Mutations in a minibinder designed against a YbjQ family protein

The target is a YbjQ family protein from Corynebacterium pseudotuberculosis.

Target sequence: MKIMTSTVNLETQVKEVLGIVGAQYVVAINAAKDITVVFKDITGGRISGYEAEINEARQTCCNEMSESAQKKGADAVLGVSFELCSVGKGSILVVSCSGTAVKL

Starting binder sequence: SPKLLFVPRSEKQAEKAVEVFKKFLRRVGSKEAKELIRILEENEGDAFKGLEIAFLTIEDANIAFNGIDAIEAAGVDHRPVLVNQN

The two are predicted to dock like this:
């Protein structure tokens, strides 16, 4: 399945909204192993030294979100967003993603 | 496997996304980044097509997500669309 490019808003091509889909992935932070880590913007920003792990987590979230969308019969997920949350007093990062599963 | 497409809302936004993404790819400098630049430059006359082909081609999660972050930080209007590639 391939979505053709549109010069206009893809939302106008939606035949059916199938619901919200999402996924979450936990990244454990081990500051003792990575002395180059800088916790500059931990409450909603990037954590230097963990970009690759966060991007891998985003990819895993996409894979799971796609599977959930396929079970609903969707052709695509619109409005994809990623959220990064710090929990466990900064020792745990949660990468979450969400979007709207649709038929086109 | 699923692919993230970056679908701009207008031709002007698509052209801006191409320029921002190429700048990001030059900073990356990897073999894959150079190939993606080539794809974008071969499709200069149709920024939507160039972006679609480029994003369907990306294998490196760092290129995909950091590239989208750079495009969005530059104020390009639209959000990624997740699709399955058969």
């Amino acid at each position: 399945m391939k979505i053709m490019t549109s010069t206009v808003n893809l939302e106008t091509q939606v035949k059916e909204v199938l619901g919200i889909v999402g996924a979450q992935y936990v990244v454990a932070i081990n500051a003792a192993k990575d002395i180059t880590v800088v916790f500059k913007d931990i409450t909603g920003g990037r954590i230097s030294g963990y970009e690759a792990e966060i991007n891998e987590a985003r990819q895993t979230c996409c894979n799971e979100m796609s599977e959930s969308a396929q079970k609903k019969g969707a052709d695509a997920v619109l409005g994809v967003s990623f959220e990064l949350c710090s929990v466990g007093k900064g020792s745990i990062l949660v990468v979450s993603c969400s979007g709207t599963a649709v038929k086109l | 496997s699923p692919k993230l497409l970056f679908v701009p809302r207008s031709e002007k936004q698509a052209e801006k996304a191409v320029e921002v993404f190429k700048k990001f790819l030059r900073r990356v400098g990897s073999k894959e980044a150079k190939e993606l630049i080539r794809i974008l430059e071969e499709n200069e006359g149709d920024a939507f097509k160039g972006l679609e082909i480029a994003f369907l081609t990306i294998e490196d999660a760092n290129i995909a997500f950091n590239g989208i972050d750079a495009i969005e930080a530059a104020g390009v209007d639209h959000r990624p669309v997740l699709v399955n590639q058969n």

Every structure and binding effect described here is a computational prediction rather than a measurement.

The first variant is F48H+N84H. Binder F48, in helix 3, grazes target T7, while binder N84, in a loop, hydrogen-bonds to target S66 and rests against Q70. Predicted affinity decreases sharply relative to the starting design, which remains the running best. No reliable complex emerges, so the new contacts are unknown. Histidine may fit poorly where the smaller amide made a hydrogen bond, but either mutation could be responsible.

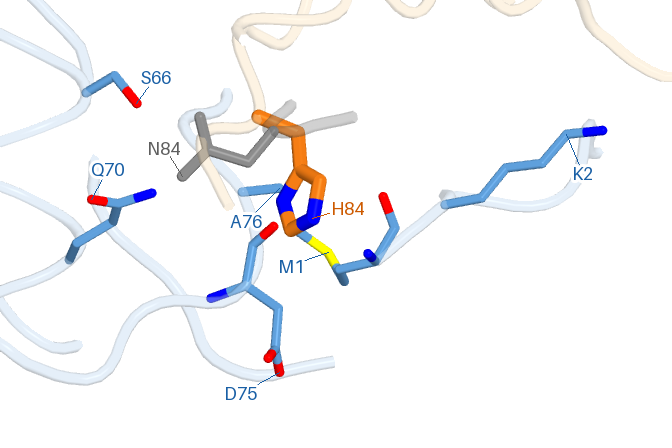
N84H overlaid on the earlier pose, with the old side chain gray, the new one orange, and target residues including S66 and Q70 blue. Throughout, dashed lines are the polar contacts of just the one model drawn; the text counts only contacts that most of the models share.

F48T+A61Y changes the same helix 3 residue together with binder A61, which lies in helix 4 and brushes target N55 and Q59. Modelled binding worsens greatly, and the binder has no dependable placement. Tyrosine might crowd the target helix, or threonine might destabilize binder helix 3.

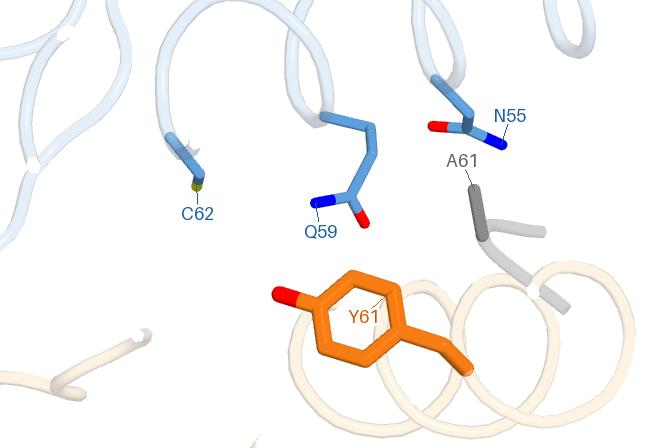
A61Y overlaid on the earlier pose, near target N55, Q59 and C62.

In F48M+V83T, the second mutation falls in binder strand 2, where V83 has marginal contact with target M1 and A76. Introducing the pair lowers predicted affinity substantially, leaving the interface unresolved. The faint original contacts do not explain so large a loss.

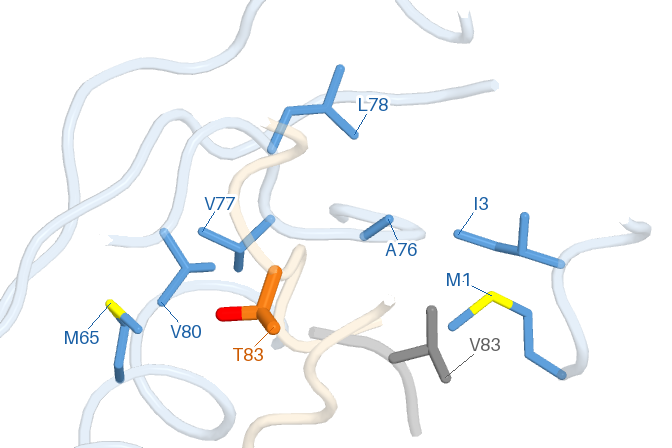
V83T overlaid on the earlier pose, near target M1, A76 and V77.

E52Q+F65E alters binder E52, which lies against target T5 from helix 3, and binder F65, whose ring extends from helix 4 to target N55, R58, Q59 and F82. Judged against the running best, it confers greatly diminished predicted binding, with no trustworthy bound structure. Glutamate could in principle pair with target R58, but probably cannot replace the ring's broad nonpolar surface.

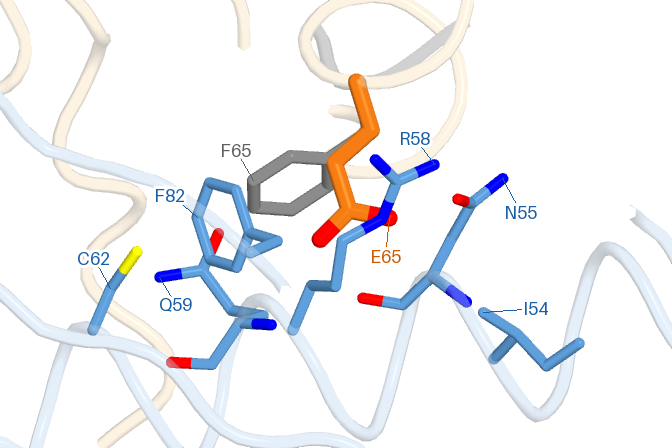
F65E overlaid on the earlier pose, near target N55, R58, Q59 and F82.

L5F+F65H places histidine at that ring's site and enlarges binder L5, a strand 1 residue without lasting target contact. Computed affinity decreases steeply, and no contacts can be assigned. Histidine is aromatic but smaller and more polar than phenylalanine, so it may fill the site poorly.

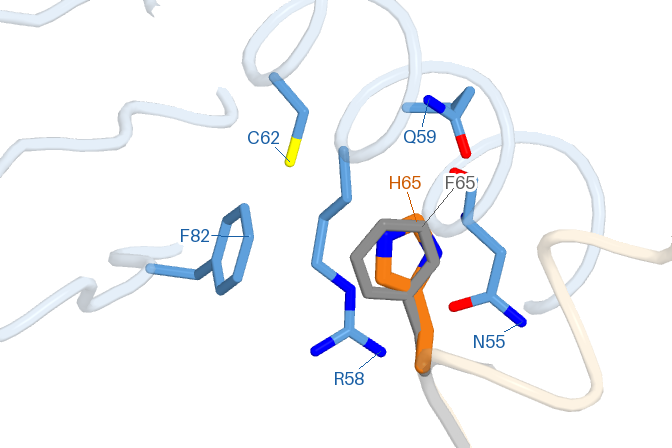
F65H overlaid on the earlier pose, near target R58, Q59 and F82.

F65H+N84L combines the same histidine with replacement of the binder amide that meets target S66 and Q70. Predicted binding worsens markedly, and the binder's position becomes uncertain. A leucine side chain cannot hydrogen-bond, which may compound weaker packing at binder position 65.

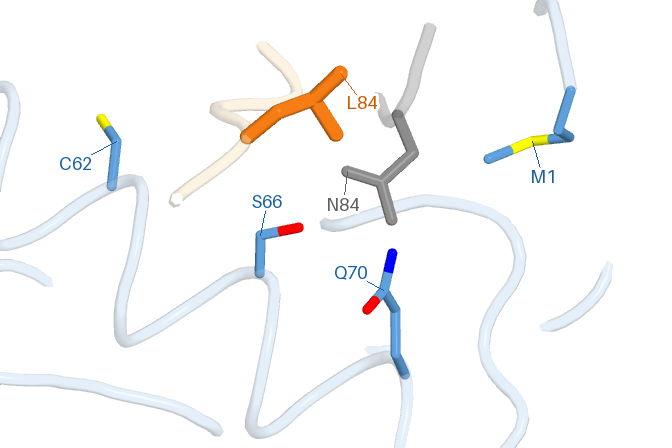
N84L overlaid on the earlier pose, near target S66 and Q70.

I37L+N84K replaces that amide with lysine and changes binder I37, in helix 2, which has no persistent target contact. These mutations lower expected affinity considerably and yield no credible complex. Lysine may be too long to reproduce the hydrogen bond to target S66, although an effect within helix 2 is also possible.

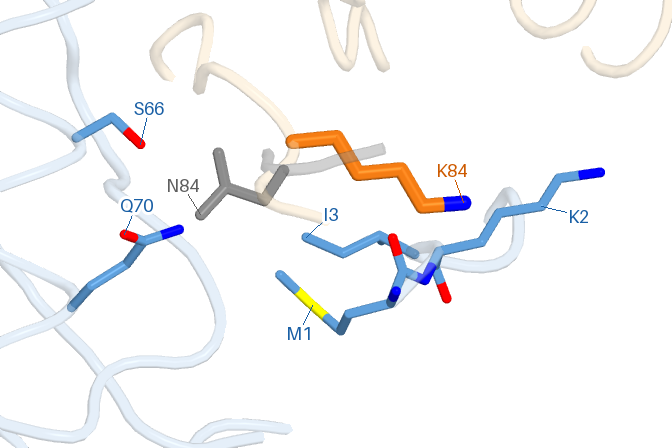
N84K overlaid on the earlier pose, near target K2, S66 and Q70.

L56W+D69Q changes binder L56, a helix 3 residue with no regular target partner, and binder D69, which forms a salt bridge from helix 4 to target R58. Against the running best, it confers much weaker modelled binding, with no settled interface. Neutralizing the aspartate removes a charge pair, a plausible cause, while the bulky tryptophan could disturb the binder's fold.

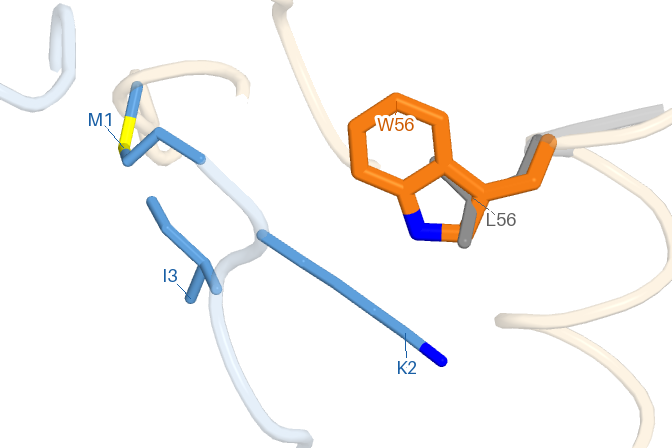
L56W overlaid on the earlier pose, with target M1, K2 and I3.

F48L+V83L puts leucine at the binder positions that lightly touch target T7 and target M1 and A76, respectively. Predicted affinity decreases greatly, and the bound arrangement is unclear. Both sites stay hydrophobic, which suggests that shape matters for at least one, though the contacts do not show why.

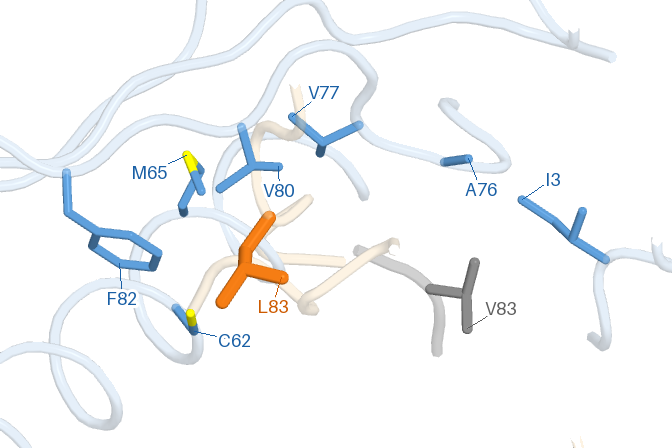
V83L overlaid on the earlier pose, near target I3, A76 and V77.

F48E+F65W swaps the binder ring near target T7 for an acid and enlarges the ring lying against target N55, R58, Q59 and F82. Computed binding worsens severely, without a reliable placement. Tryptophan may be too large for the site, but its effect cannot be separated from that of the new charge.

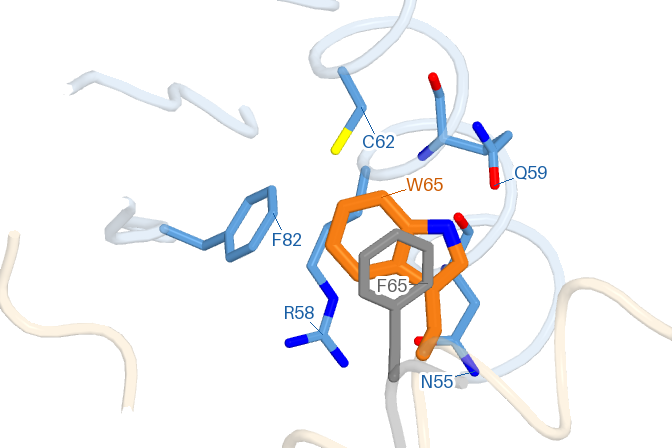
F65W overlaid on the earlier pose, near target N55, R58 and F82.

P8R+L82A changes binder P8, in strand 1 and without stable target contact, and binder L82, in strand 2. The leucine nestles among target C62, M65, S66 and V77, and its backbone hydrogen-bonds to that of V77. Introducing the pair lowers predicted affinity sharply and leaves no interpretable interface. Alanine can still make backbone hydrogen bonds, but probably leaves this largely nonpolar patch underfilled.

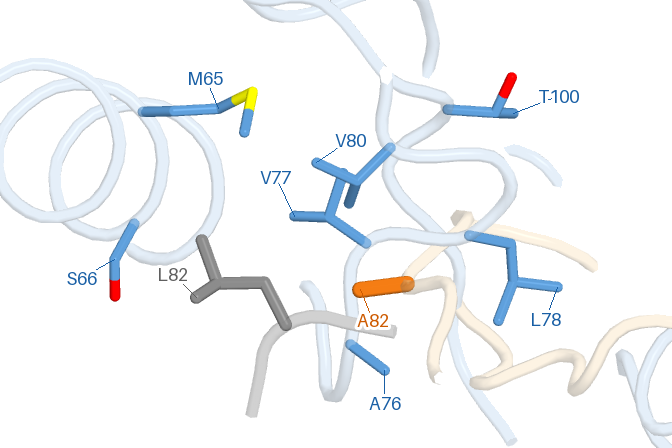
L82A overlaid on the earlier pose, near target M65, S66 and V77.

I63L+N84K again puts lysine at the binder position facing target S66 and Q70, now with a change to binder I63, which makes no consistent target contact from helix 4. Relative to the running best, it confers far poorer predicted binding, and the complex is ill defined. A repeated loss with a different conservative partner casts suspicion on N84K without isolating it.

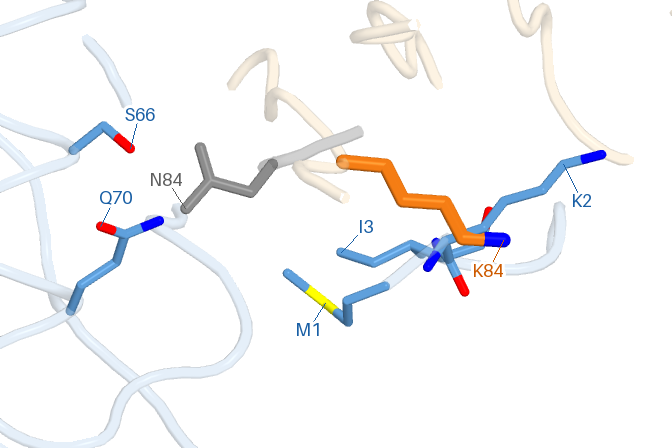
N84K overlaid on the earlier pose, near target M1, S66 and Q70.

L56D+N62Q introduces a charge at binder L56, which does not steadily engage the target, and lengthens binder N62, a helix 4 residue hydrogen-bonded to target N55. Modelled affinity decreases substantially, and the new contacts cannot be read. The extra methylene may misplace the amide, or aspartate may destabilize helix 3.

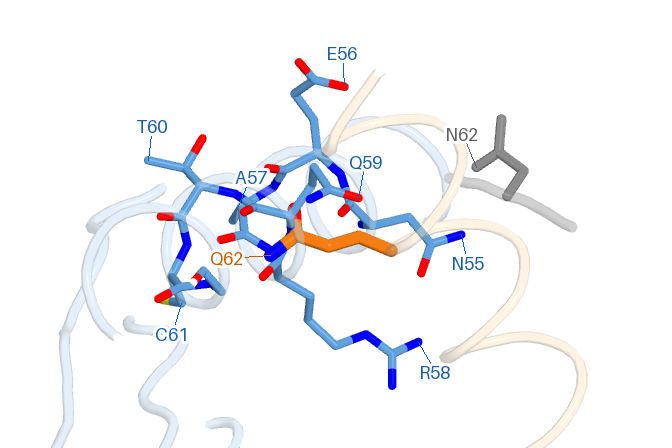
N62Q overlaid on the earlier pose, near target N55, R58 and Q59.

E52N+L82N substitutes asparagine for the binder glutamate on target T5 and the binder leucine among target C62, M65, S66 and V77. Predicted binding worsens greatly, with no convincing bound structure. As with alanine, loss of the leucine's hydrophobic bulk is a likely contributor, and burying an unpaired amide would add a further cost.

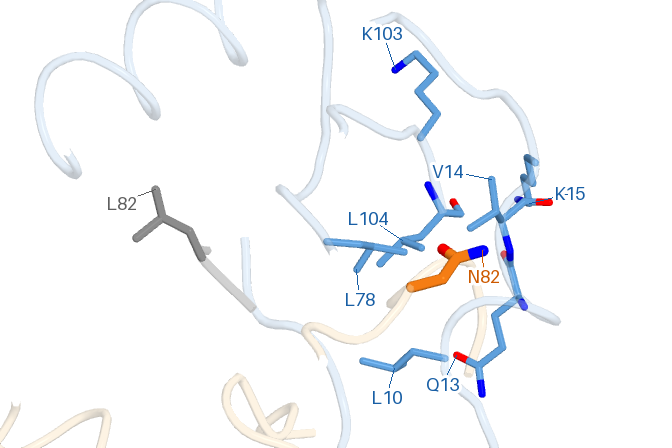
L82N overlaid on the earlier pose, with target L10, V14 and L78.

E59D+A61P shortens binder E59, a loop residue with no sustained target contact, and replaces the binder alanine that brushes target N55 and Q59. Introducing these mutations raises predicted affinity, and the variant becomes the running best. Binder D59 still has no steady partner, whereas P61 now sits against target N55. The compact proline ring may add packing and stiffen the beginning of helix 4, the part of a helix where proline is best tolerated. A contribution from E59D cannot be excluded.

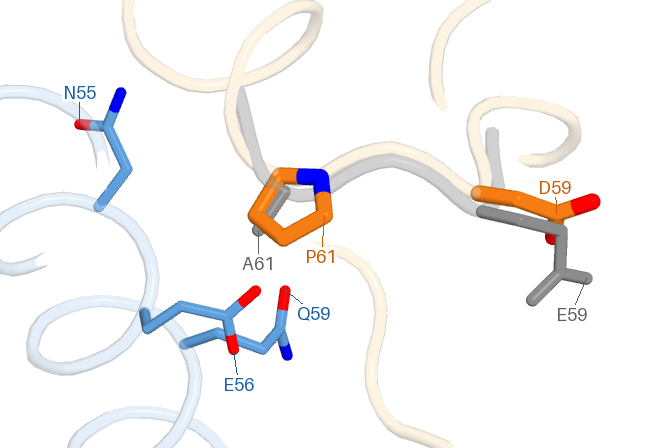
A61P and E59D, with target N55, E56 and Q59.

R9M+F48Y is built on this new background, where binder R9, in a loop, grazes target V8 and binder F48 rests against the same valine. Judged against the running best, it confers greatly diminished computed binding and no dependable complex. The tyrosine hydroxyl might be unwelcome in nonpolar surroundings, but removing the arginine may also matter.

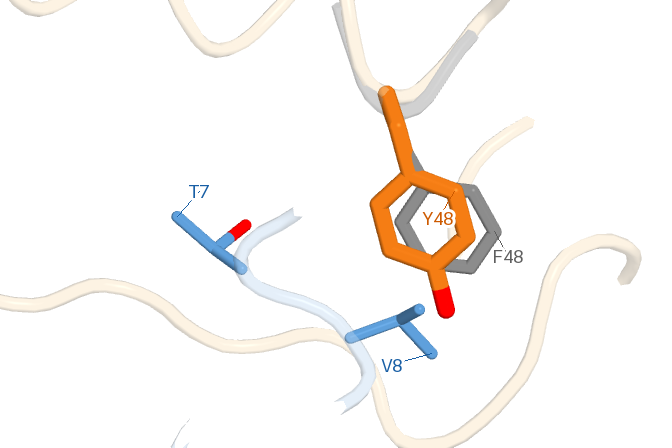
F48Y overlaid on the earlier pose, near target T7 and V8.

L5T+F65T replaces binder L5, now in faint contact with target T7, and binder F65, still against target N55, R58, Q59 and F82. Predicted affinity decreases steeply, leaving the interface undetermined. Threonine is small and disfavors helices, so at position 65 it may sacrifice both packing and helix stability.

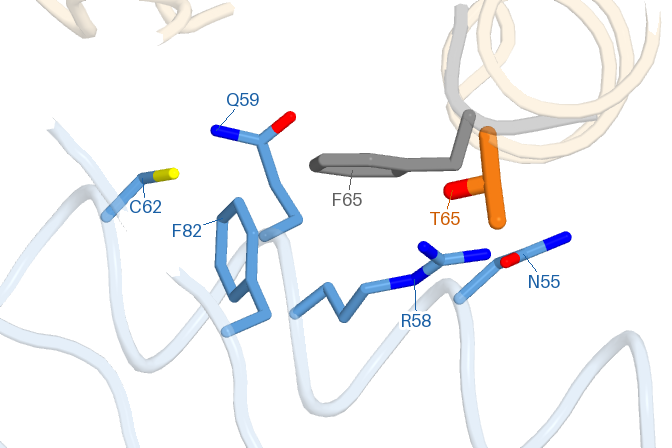
F65T overlaid on the earlier pose, near target R58, Q59 and F82.

F65T+L82W pairs that threonine with tryptophan in place of the binder leucine contacting target C62, M65, S66 and V77. Modelled binding worsens markedly, and the binder cannot be placed with confidence. Tryptophan may overfill the leucine's site, although F65T could account for the loss by itself.

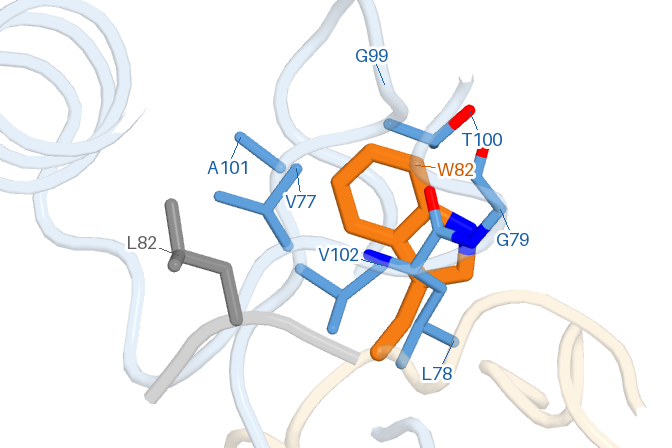
L82W overlaid on the earlier pose, near target V77, L78 and G79.

A64Q+P80L is likewise made on the E59D+A61P background. Binder A64, in helix 4, has no lasting target contact, while binder P80, in strand 2, makes backbone hydrogen bonds with target G79 and V80 and leans on V80. Introducing the pair raises predicted affinity, and both mutations are kept. Binder Q64 hydrogen-bonds to target Q59, and binder L80 retains the proline's contacts while also reaching target F82. The longer side chains appear to add a polar link to the target helix and nonpolar coverage of its strand, though their separate contributions are unknown.

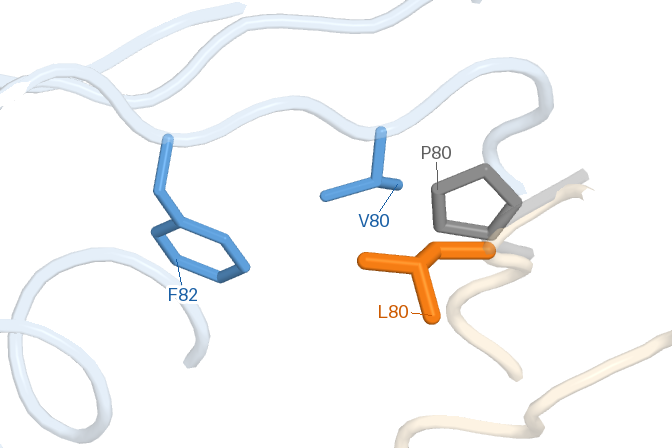
P80L, with target V80 and F82.

The best design overall carries E59D+A61P+A64Q+P80L. It is predicted to bind far better than the starting design, and its interface is modelled with confidence.

Final binder sequence: SPKLLFVPRSEKQAEKAVEVFKKFLRRVGSKEAKELIRILEENEGDAFKGLEIAFLTIDDPNIQFNGIDAIEAAGVDHRLVLVNQN

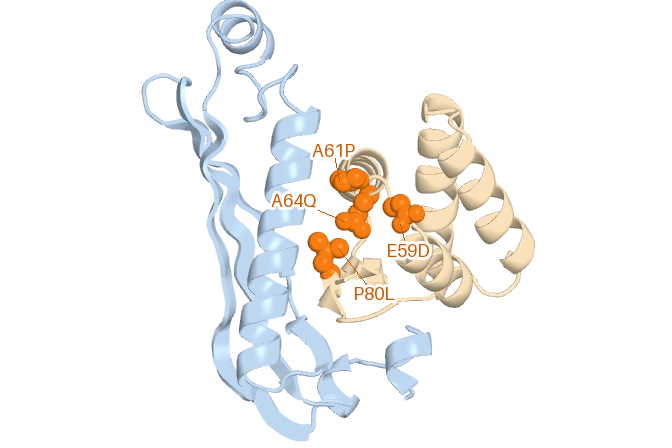
The final complex, with the target pale blue, the binder pale orange, and side chains that differ from the start as orange spheres.

The predictions favor a binder that engages both a strand and a helix of this target. Binder strand 2 pairs its backbone with target V77, G79 and V80 and supplies medium-sized aliphatic side chains: L80 for target V80 and F82, V81 for target L10 and L78, and L82 for target C62, M65, S66 and V77. Around it, binder L4 also covers target V80 and F82, binder P2 rests on target N63 and S66, and binder R79 forms a salt bridge with target E11. The short amide of binder N84 hydrogen-bonds to target Q70 in the final model, having started on target S66.

Along binder helix 4, the favored arrangement is a phenylalanine at position 65 surrounded by polar partners: N62 and N66 for target N55, Q64 for target Q59, and acidic D69 for target R58, with a compact proline at position 61.

The predictions disfavor every tested variant that replaces binder F65, L82 or N84, and equally those replacing F48, despite its modest contact. Variants altering binder E52, L56, N62, D69 or V83 also fare poorly, on fewer examples. Because all mutations come in pairs, these are cautions rather than isolated effects. The predicted gains come from keeping the central side chains and backbone pairing while adding contacts beside them.